User: This antibody Fv is designed against a Rho-binding antiterminator from a Gemmatimonadota bacterium.

Target: MPGSDMPGNDKTDEYQPIACSFHDRLEAAAVTRTECELVYRGSDGAQATEVLRIADVFSRDGAEYITNDAGEQIRLDRIISLDGVALPPD

Starting design: VH: QVQLVESGGGSVQPGRSLRLSCEASGFTLSGYIMHWVRQPPGKGLEWVSSISPRLGRTAYADSVKGRFTISRDNARNSLYLQMNSLRLEDTAFYYCAKTEIDFADGRANALYWGQGTLVTVSS VL: QSVLTQPPSASGTPGQRVTISCSGSSSNTGVSNIYWYQQLPGTAPKLLIYRSSYRPSGVPDRFSGSRSGTSASLAISGLRSEDEADYYCAASKLSSIPRWVFGTGTKVTVL

Structure prediction before any mutation:
């Protein structure tokens, strides 16, 4: 029964805090305006890879987000890796 | 319910200053990218300025750079536009706008608009 | 300033289909998502279509959006008198912080 997974459907609303060390990496990238490779999971559960600059890191309603240089926002717990450095597991 | 209420518009002579305010309710301003967009009467929409949620990074249209300053006051949940050295071509309705987003994807960054405030620059 | 070009006007009789194009200056950052706003006379713009083809809650399904290459299109099927409005496409431009580019606008007239 693999393959009919509805990733994030029942769990996309619940934010899971990320490790402080990874948060620090995101903050550093935002402050330096460094171009980064970000791998993350989209709303459809599909993995996306983008080269972008992080413009800000911020909190909203108990969750944390980055915004990129196009104004799009990504919830931190959807991030898989930044410049090849993986988000630590739970 | 989300509301954005602009104020501070009016009639002024060229070279003068105005400060526009936008009071937000139903959401916390510091969690969103905020914008000013203007529309000269009978004409199209022109983006004016944006400010990022926490670091307060700003961007401006070339037509206003050096004259206009976007800012916010998180304690008052308010956004501002300081408009200096006003010109005839600055006559417009000025809208405050909030980024709407898809939480799961973060790729939708559509705008939710206030009702606008009119600035008239005339001699 | 980047420009998203739209026809200045479009018209139809009730029940007809009207399409509005939105085409941009070339950009090598890939195809941007296009947003559509409806502006009824004397009111603020309202979101009609996001990410090129999605309708927010409350927007009738007779409004549809599509994208092909650097062009996007809004279609209004079953045209009604309340659809008489100005329509704007928009995209966010890559920058150190996002900035918006709006289309030139299209006035839709219902005959």

How does it sit?

Model: The structures and effects I describe come from a prediction model, and real binding may differ. Numbering is sequential along each chain; binder residues carry VH or VL, and the rest are the target's.

CDR-H2 lies against the strand containing D56 and F58, with VH R54 forming salt bridges to E27 and D56. CDR-H1 touches R60, T67 and G71. CDR-H3 reaches Y40, E50 and the stretch from A70 to Q73, while CDR-L3 covers the loop at D69 and A70. This design is our first reference.

User: What happens with VH R54Y in CDR-H2 and VL S96N in CDR-L3?

Model: Predicted affinity decreases, with no reliable pose. VH R54 pairs with two acids, hydrogen-bonds to the D56 and V57 backbone region and rests against F58, whereas VL S96 only grazes R33 and A55. Tyrosine cannot form those salt bridges, making it the likelier cause, though neither edit is tested alone.

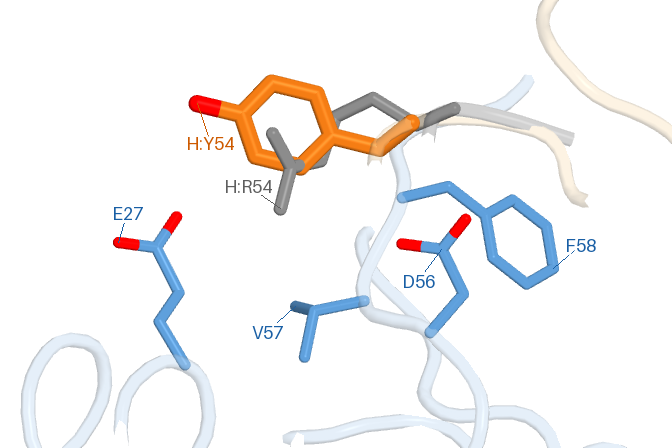
VH R54Y beside E27, D56, V57 and F58, with the old side chain gray, the new one orange and target residues blue. Each close-up shows one of several predicted models, with close polar atoms joined by dashes; the text counts only contacts that most of the models share.

User: And VH I101V, in CDR-H3?

Model: The modelled interface improves, and this becomes the reference. Isoleucine touches R60 and Q73; valine, one carbon smaller, keeps only R60. It may fit more easily, but the contacts don't explain the gain.

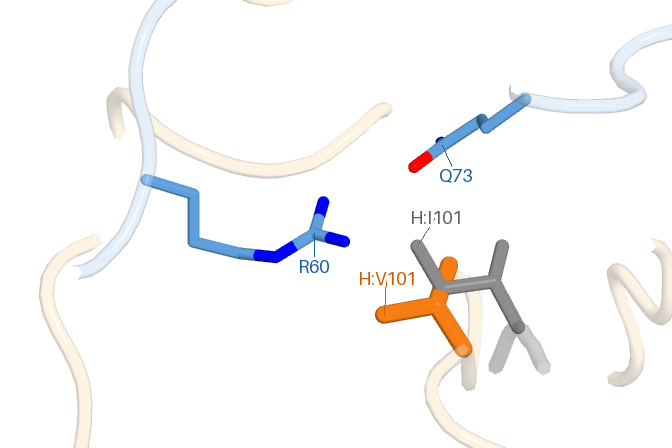
VH I101V with R60 and Q73.

User: How about VH I33N in CDR-H1 with VH R107Y in CDR-H3?

Model: The pair is predicted to be damaging and leaves the pose uncertain. VH I33 offers a nonpolar surface to T67 and G71, while VH R107 hydrogen-bonds to Y40 and pairs with E50 and E72. Making the first polar or the second neutral could each hurt.

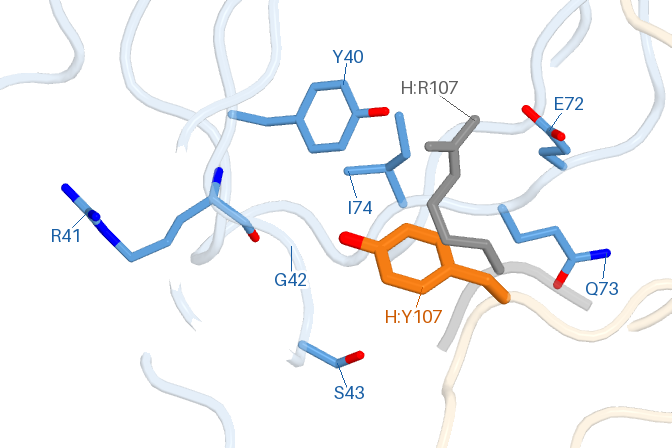
VH R107Y laid onto the earlier pose, near Y40, E72, Q73 and I74.

User: What does VH P53G do in CDR-H2?

Model: The modelled interaction gets much weaker, and no dependable pose emerges. Proline sits against D56 and F58, and its ring restricts the backbone. Glycine probably costs both that packing and the loop's stiffness.

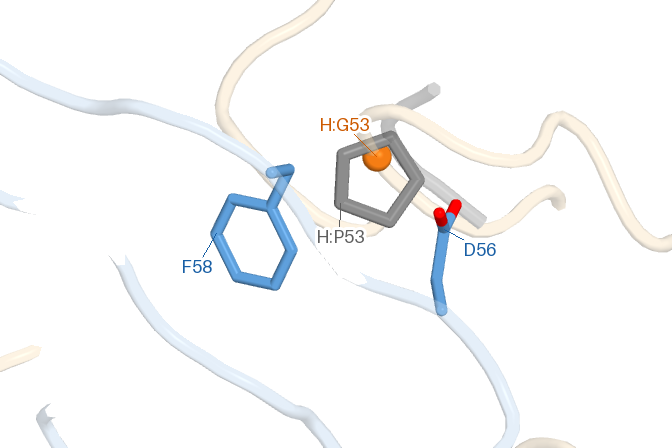
VH P53G laid onto the earlier pose, with D56 and F58.

User: What about VH Y32R in CDR-H1 plus VH L55V in CDR-H2?

Model: Predicted affinity decreases sharply, without a settled pose. VH Y32 rests on R60, where arginine would bring like charges together. VH L55 lies against D56 and hydrogen-bonds to it through the backbone; shorter, beta-branched valine may fit poorly. Their effects cannot be separated here.

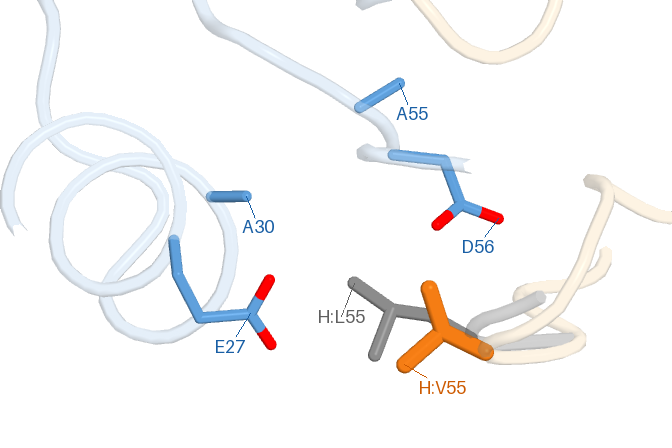
VH L55V laid onto the earlier pose, near E27, A30, A55 and D56.

User: And VH L29I in CDR-H1 with VL S95G in CDR-L3?

Model: Together they are predicted to be advantageous, and both enter the reference. Neither residue at VH 29 holds a lasting target contact. VL G95 keeps serine's backbone hydrogen bond to D69, which needs no side chain. These unchanged contacts leave the gain unexplained.

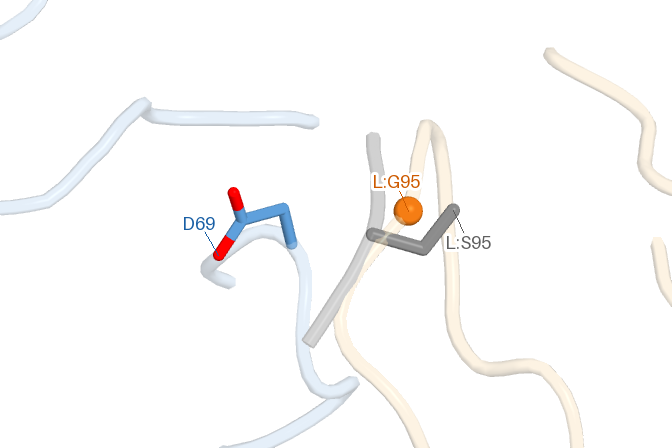
VL S95G beside D69.

User: How does VH P53T fare?

Model: The modelled interface deteriorates severely, with no trustworthy pose. Threonine has bulk to offer D56 and F58, yet fails as glycine does. That suggests proline's particular shape or backbone constraint matters.

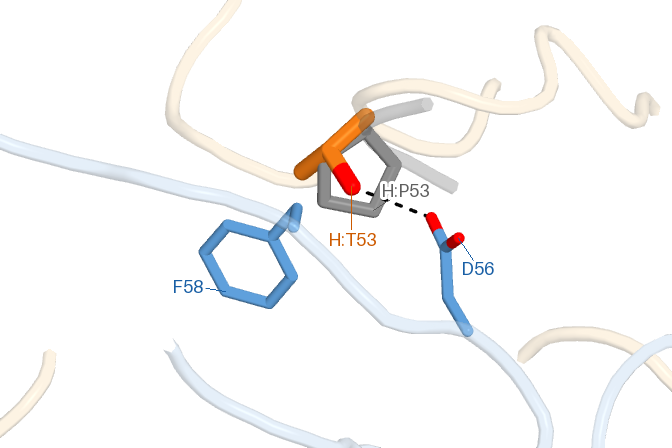
VH P53T with D56 and F58.

User: What of VL S52N in CDR-L2 and VL L94R in CDR-L3?

Model: Predicted affinity increases, so the reference takes both. VL 52 stays clear of the target. Leucine at VL 94 touches D69 and A70, and arginine touches only D69. Positive charge may suit this acidic area, but no salt bridge appears and the credit cannot be assigned.

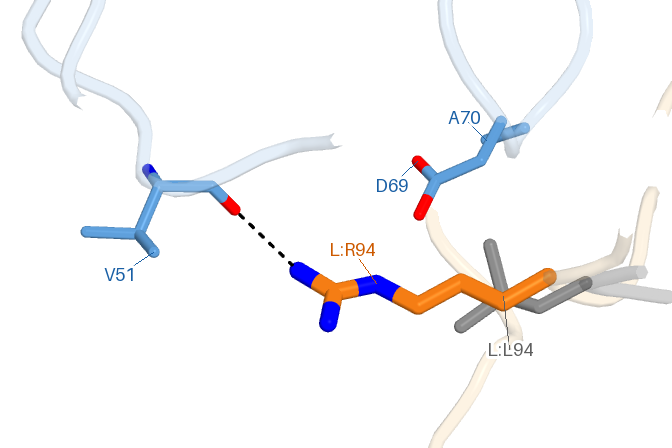
VL L94R near V51, D69 and A70.

User: Suppose VH P53T comes with VH F103I in CDR-H3?

Model: That is predicted to be highly damaging, and the pose is unresolved. VH F103 has no stable target contact to lose. Replacing the proline against D56 and F58 is already harmful alone, which could account for this.

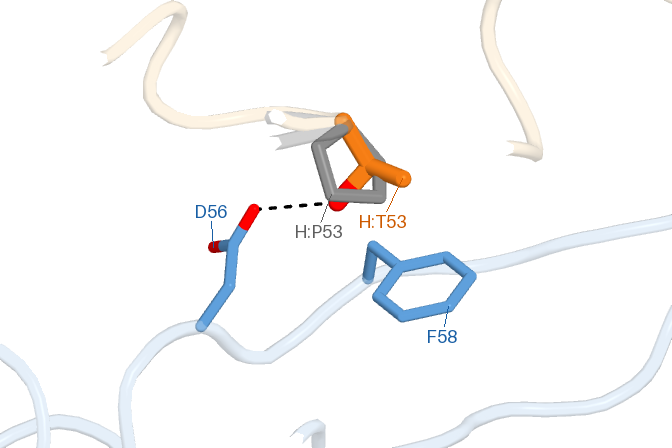
VH P53T against D56 and F58.

User: And VH P53T with VH L55R?

Model: The modelled interaction gets far weaker, again without a reliable pose. Both original residues lie against D56. Arginine might in principle pair with that acid, but it does not make up for losing proline.

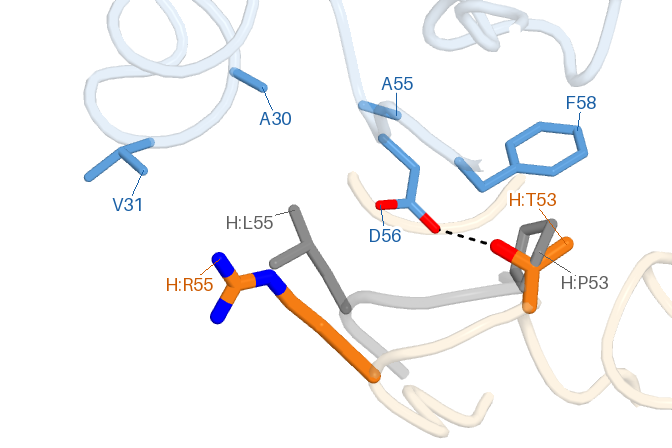
VH L55R and VH P53T near A30, V31, A55, D56 and F58.

User: What does VH L55A do by itself?

Model: Predicted affinity decreases steeply, and the model cannot place the binder with confidence. Alanine could still make the backbone hydrogen bond to D56, so leucine's side chain seems important, perhaps by packing there and holding that bond in position.

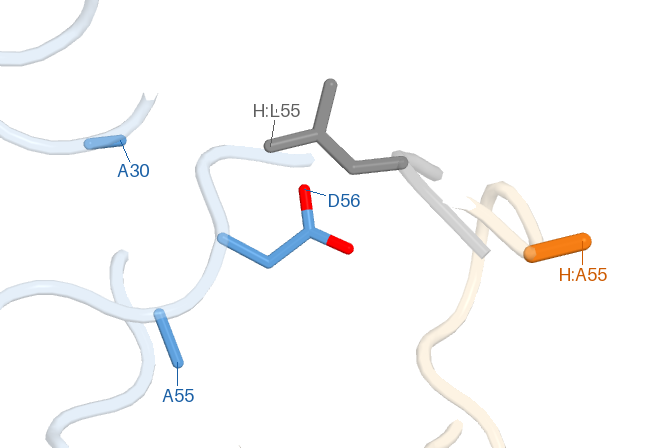
VH L55A laid onto the earlier pose, near A30, A55 and D56.

User: How about VH L55R with VL S96R and VL I97V, both in CDR-L3?

Model: The modelled interface deteriorates greatly, and the pose shifts. VH R55 loses leucine's hold on D56. VL R96 presses against R33, a like charge that serine only grazes, and VL V97 loses isoleucine's faint contacts with A55 and D69. Although VL Y35 gains a hydrogen bond to E72, VH S52 loses its bond to D56 and VH I33 leaves T67 and G71. Lost packing and repulsion may both contribute.

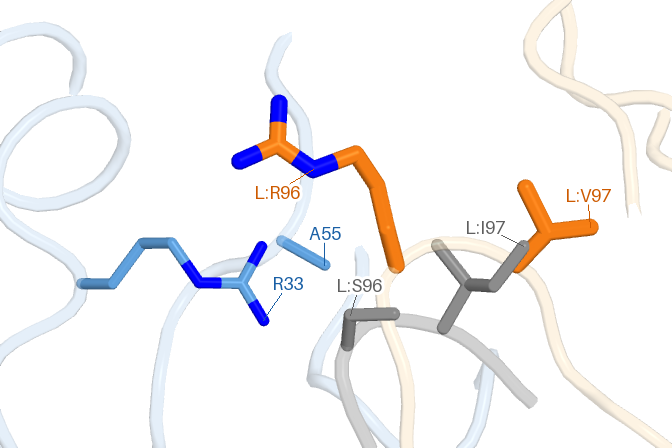
VL S96R and VL I97V with R33 and A55.

User: And VH G31Y in CDR-H1 with VH P53A?

Model: They are predicted to be very damaging, with no clear pose. VH G31 hydrogen-bonds to R60 through its backbone, where tyrosine adds considerable bulk. Alanine removes the proline ring from D56 and F58, a plausible cause given the other replacements there.

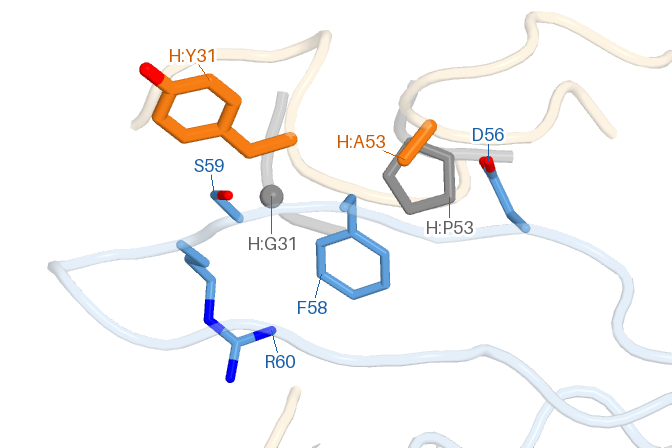
VH G31Y and VH P53A along D56, F58, S59 and R60.

User: What about VH G31A with VH G106S in CDR-H3?

Model: These are predicted to be tolerated, with little change, and the reference stays. VH A31 keeps the backbone bond and adds packing on R60, so a methyl group apparently fits. VH 106 goes from brushing Q73 and I74 to brushing D10 and Q73, while VL N33 loses a hydrogen bond to E72.

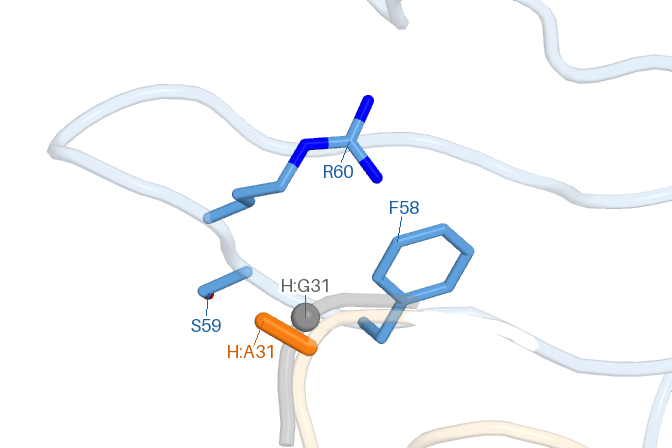
VH G31A beside F58, S59 and R60.

User: What follows from VH S52T in CDR-H2, VH G106P and VL P98G in CDR-L3?

Model: The modelled interaction gets stronger, and all three join the reference. VH T52 retains a hydroxyl, along with serine's hydrogen bond and packing on D56. VH P106 now rests on S43 and may stiffen CDR-H3, while VL G98 keeps only a trace of proline's contact with A70 and G71. The pose shifts, bringing VL I97 onto A55 and breaking the bond from VL N33 to E72. No single edit can be credited.

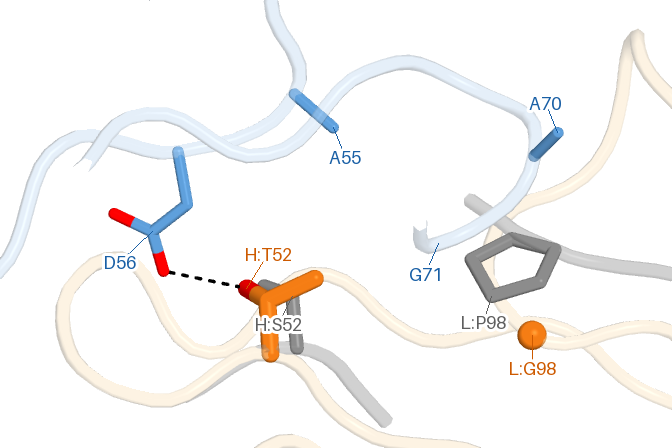
VL P98G and VH S52T with A55, D56, A70 and G71.

User: And VL P56G with VL S57E, in CDR-L2?

Model: Predicted affinity is essentially unchanged, so we keep the reference. VL 56 has no persistent contact either way, and VL E57 loses only serine's slight touch on D5 and M6. Both positions appear peripheral.

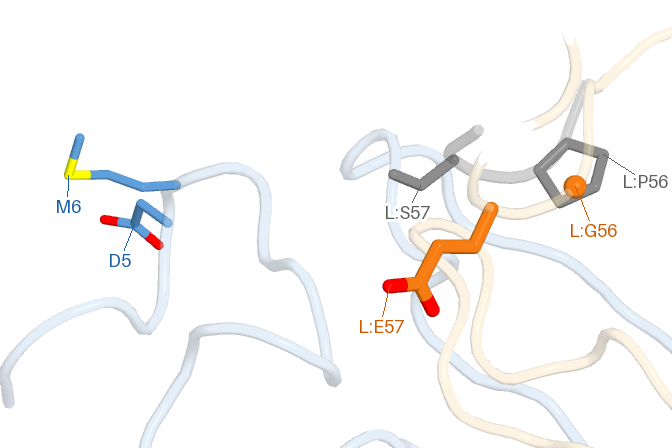
VL S57E and VL P56G near D5 and M6.

User: How do VH I33F and VH F103I fare together?

Model: The modelled interface improves, giving a new reference. VH F33 covers T67 and G71 as isoleucine does, and its flat ring may suit the backbone that glycine leaves exposed. VH 103 still makes no lasting contact. As the pose shifts, VH A104 gains a backbone hydrogen bond to S43 and VL S92 settles against A70, while VL G95 loses its bond to D69. Either edit could drive this.

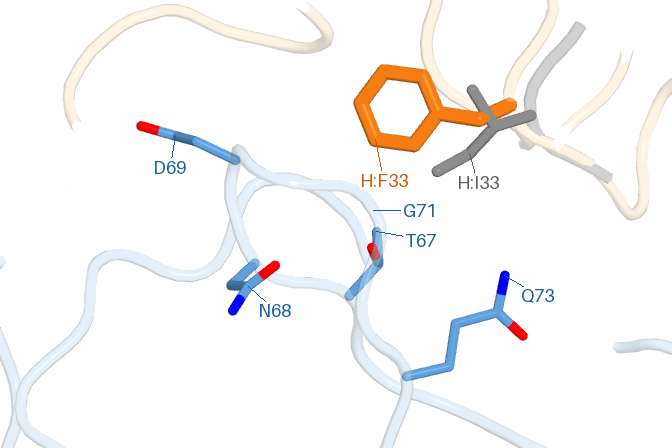
VH I33F near T67, N68, D69, G71 and Q73.

User: What about VL R94S with VL S96G?

Model: Predicted affinity decreases, and the reference stands. VL R94 now only skims E50, and serine loses even that; VL 96 brushes D69 either way. In CDR-L2, VL R51 loses its salt bridge to E72, so the cost may be indirect.

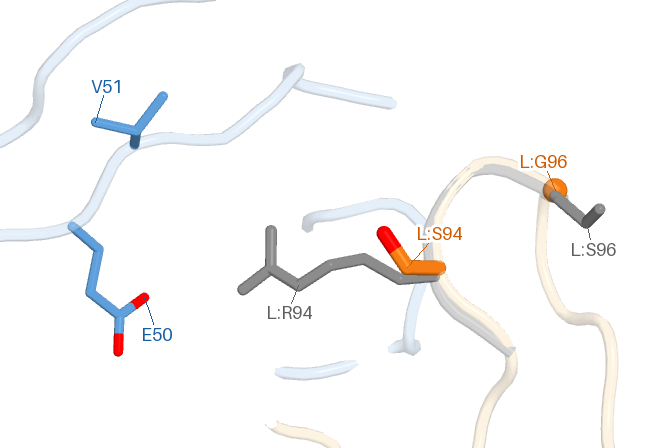
VL R94S and VL S96G with E50 and V51.

User: Which design comes out best, and what does this target want?

Model: The best carries VH L29I, I33F, S52T, I101V, F103I and G106P, plus VL S52N, L94R, S95G and P98G. It is predicted to be far better than the start, with a confidently modelled interface.

Final design: VH: QVQLVESGGGSVQPGRSLRLSCEASGFTISGYFMHWVRQPPGKGLEWVSSITPRLGRTAYADSVKGRFTISRDNARNSLYLQMNSLRLEDTAFYYCAKTEVDIADPRANALYWGQGTLVTVSS VL: QSVLTQPPSASGTPGQRVTISCSGSSSNTGVSNIYWYQQLPGTAPKLLIYRNSYRPSGVPDRFSGSRSGTSASLAISGLRSEDEADYYCAASKRGSIGRWVFGTGTKVTVL

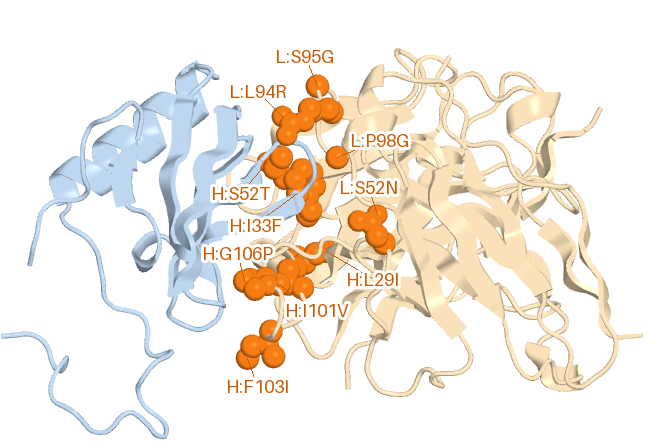
The final complex, with the target pale blue, the binder pale orange and side chains that differ from the start as orange spheres.

The predictions favor keeping CDR-H2 fitted to D56 and F58: a small hydroxyl side chain at VH 52, proline at VH 53 and leucine at VH 55. The last two have the clearest support, since single replacements are highly damaging. Arginines supply much of the polar contact, with VH R54 pairing with E27, VH R107 with E50 and E72, and VL R51 with E72. VH R57 hydrogen-bonds to the backbone of A30, V31 and A55.

They also favor a small residue at VH 31 and tyrosine at VH 32 beside R60, a nonpolar side chain at VH 33 over T67 and G71, and valine over isoleucine at VH 101. VH N109 and CDR-L3 hold the turn around D69 and A70.

Above all, the predictions argue against replacing VH P53 or shrinking VH L55. More tentatively, because those edits come in combinations, they disfavor removing the arginines that face acids, making VH 33 polar, or adding positive charge beside R33 or R60.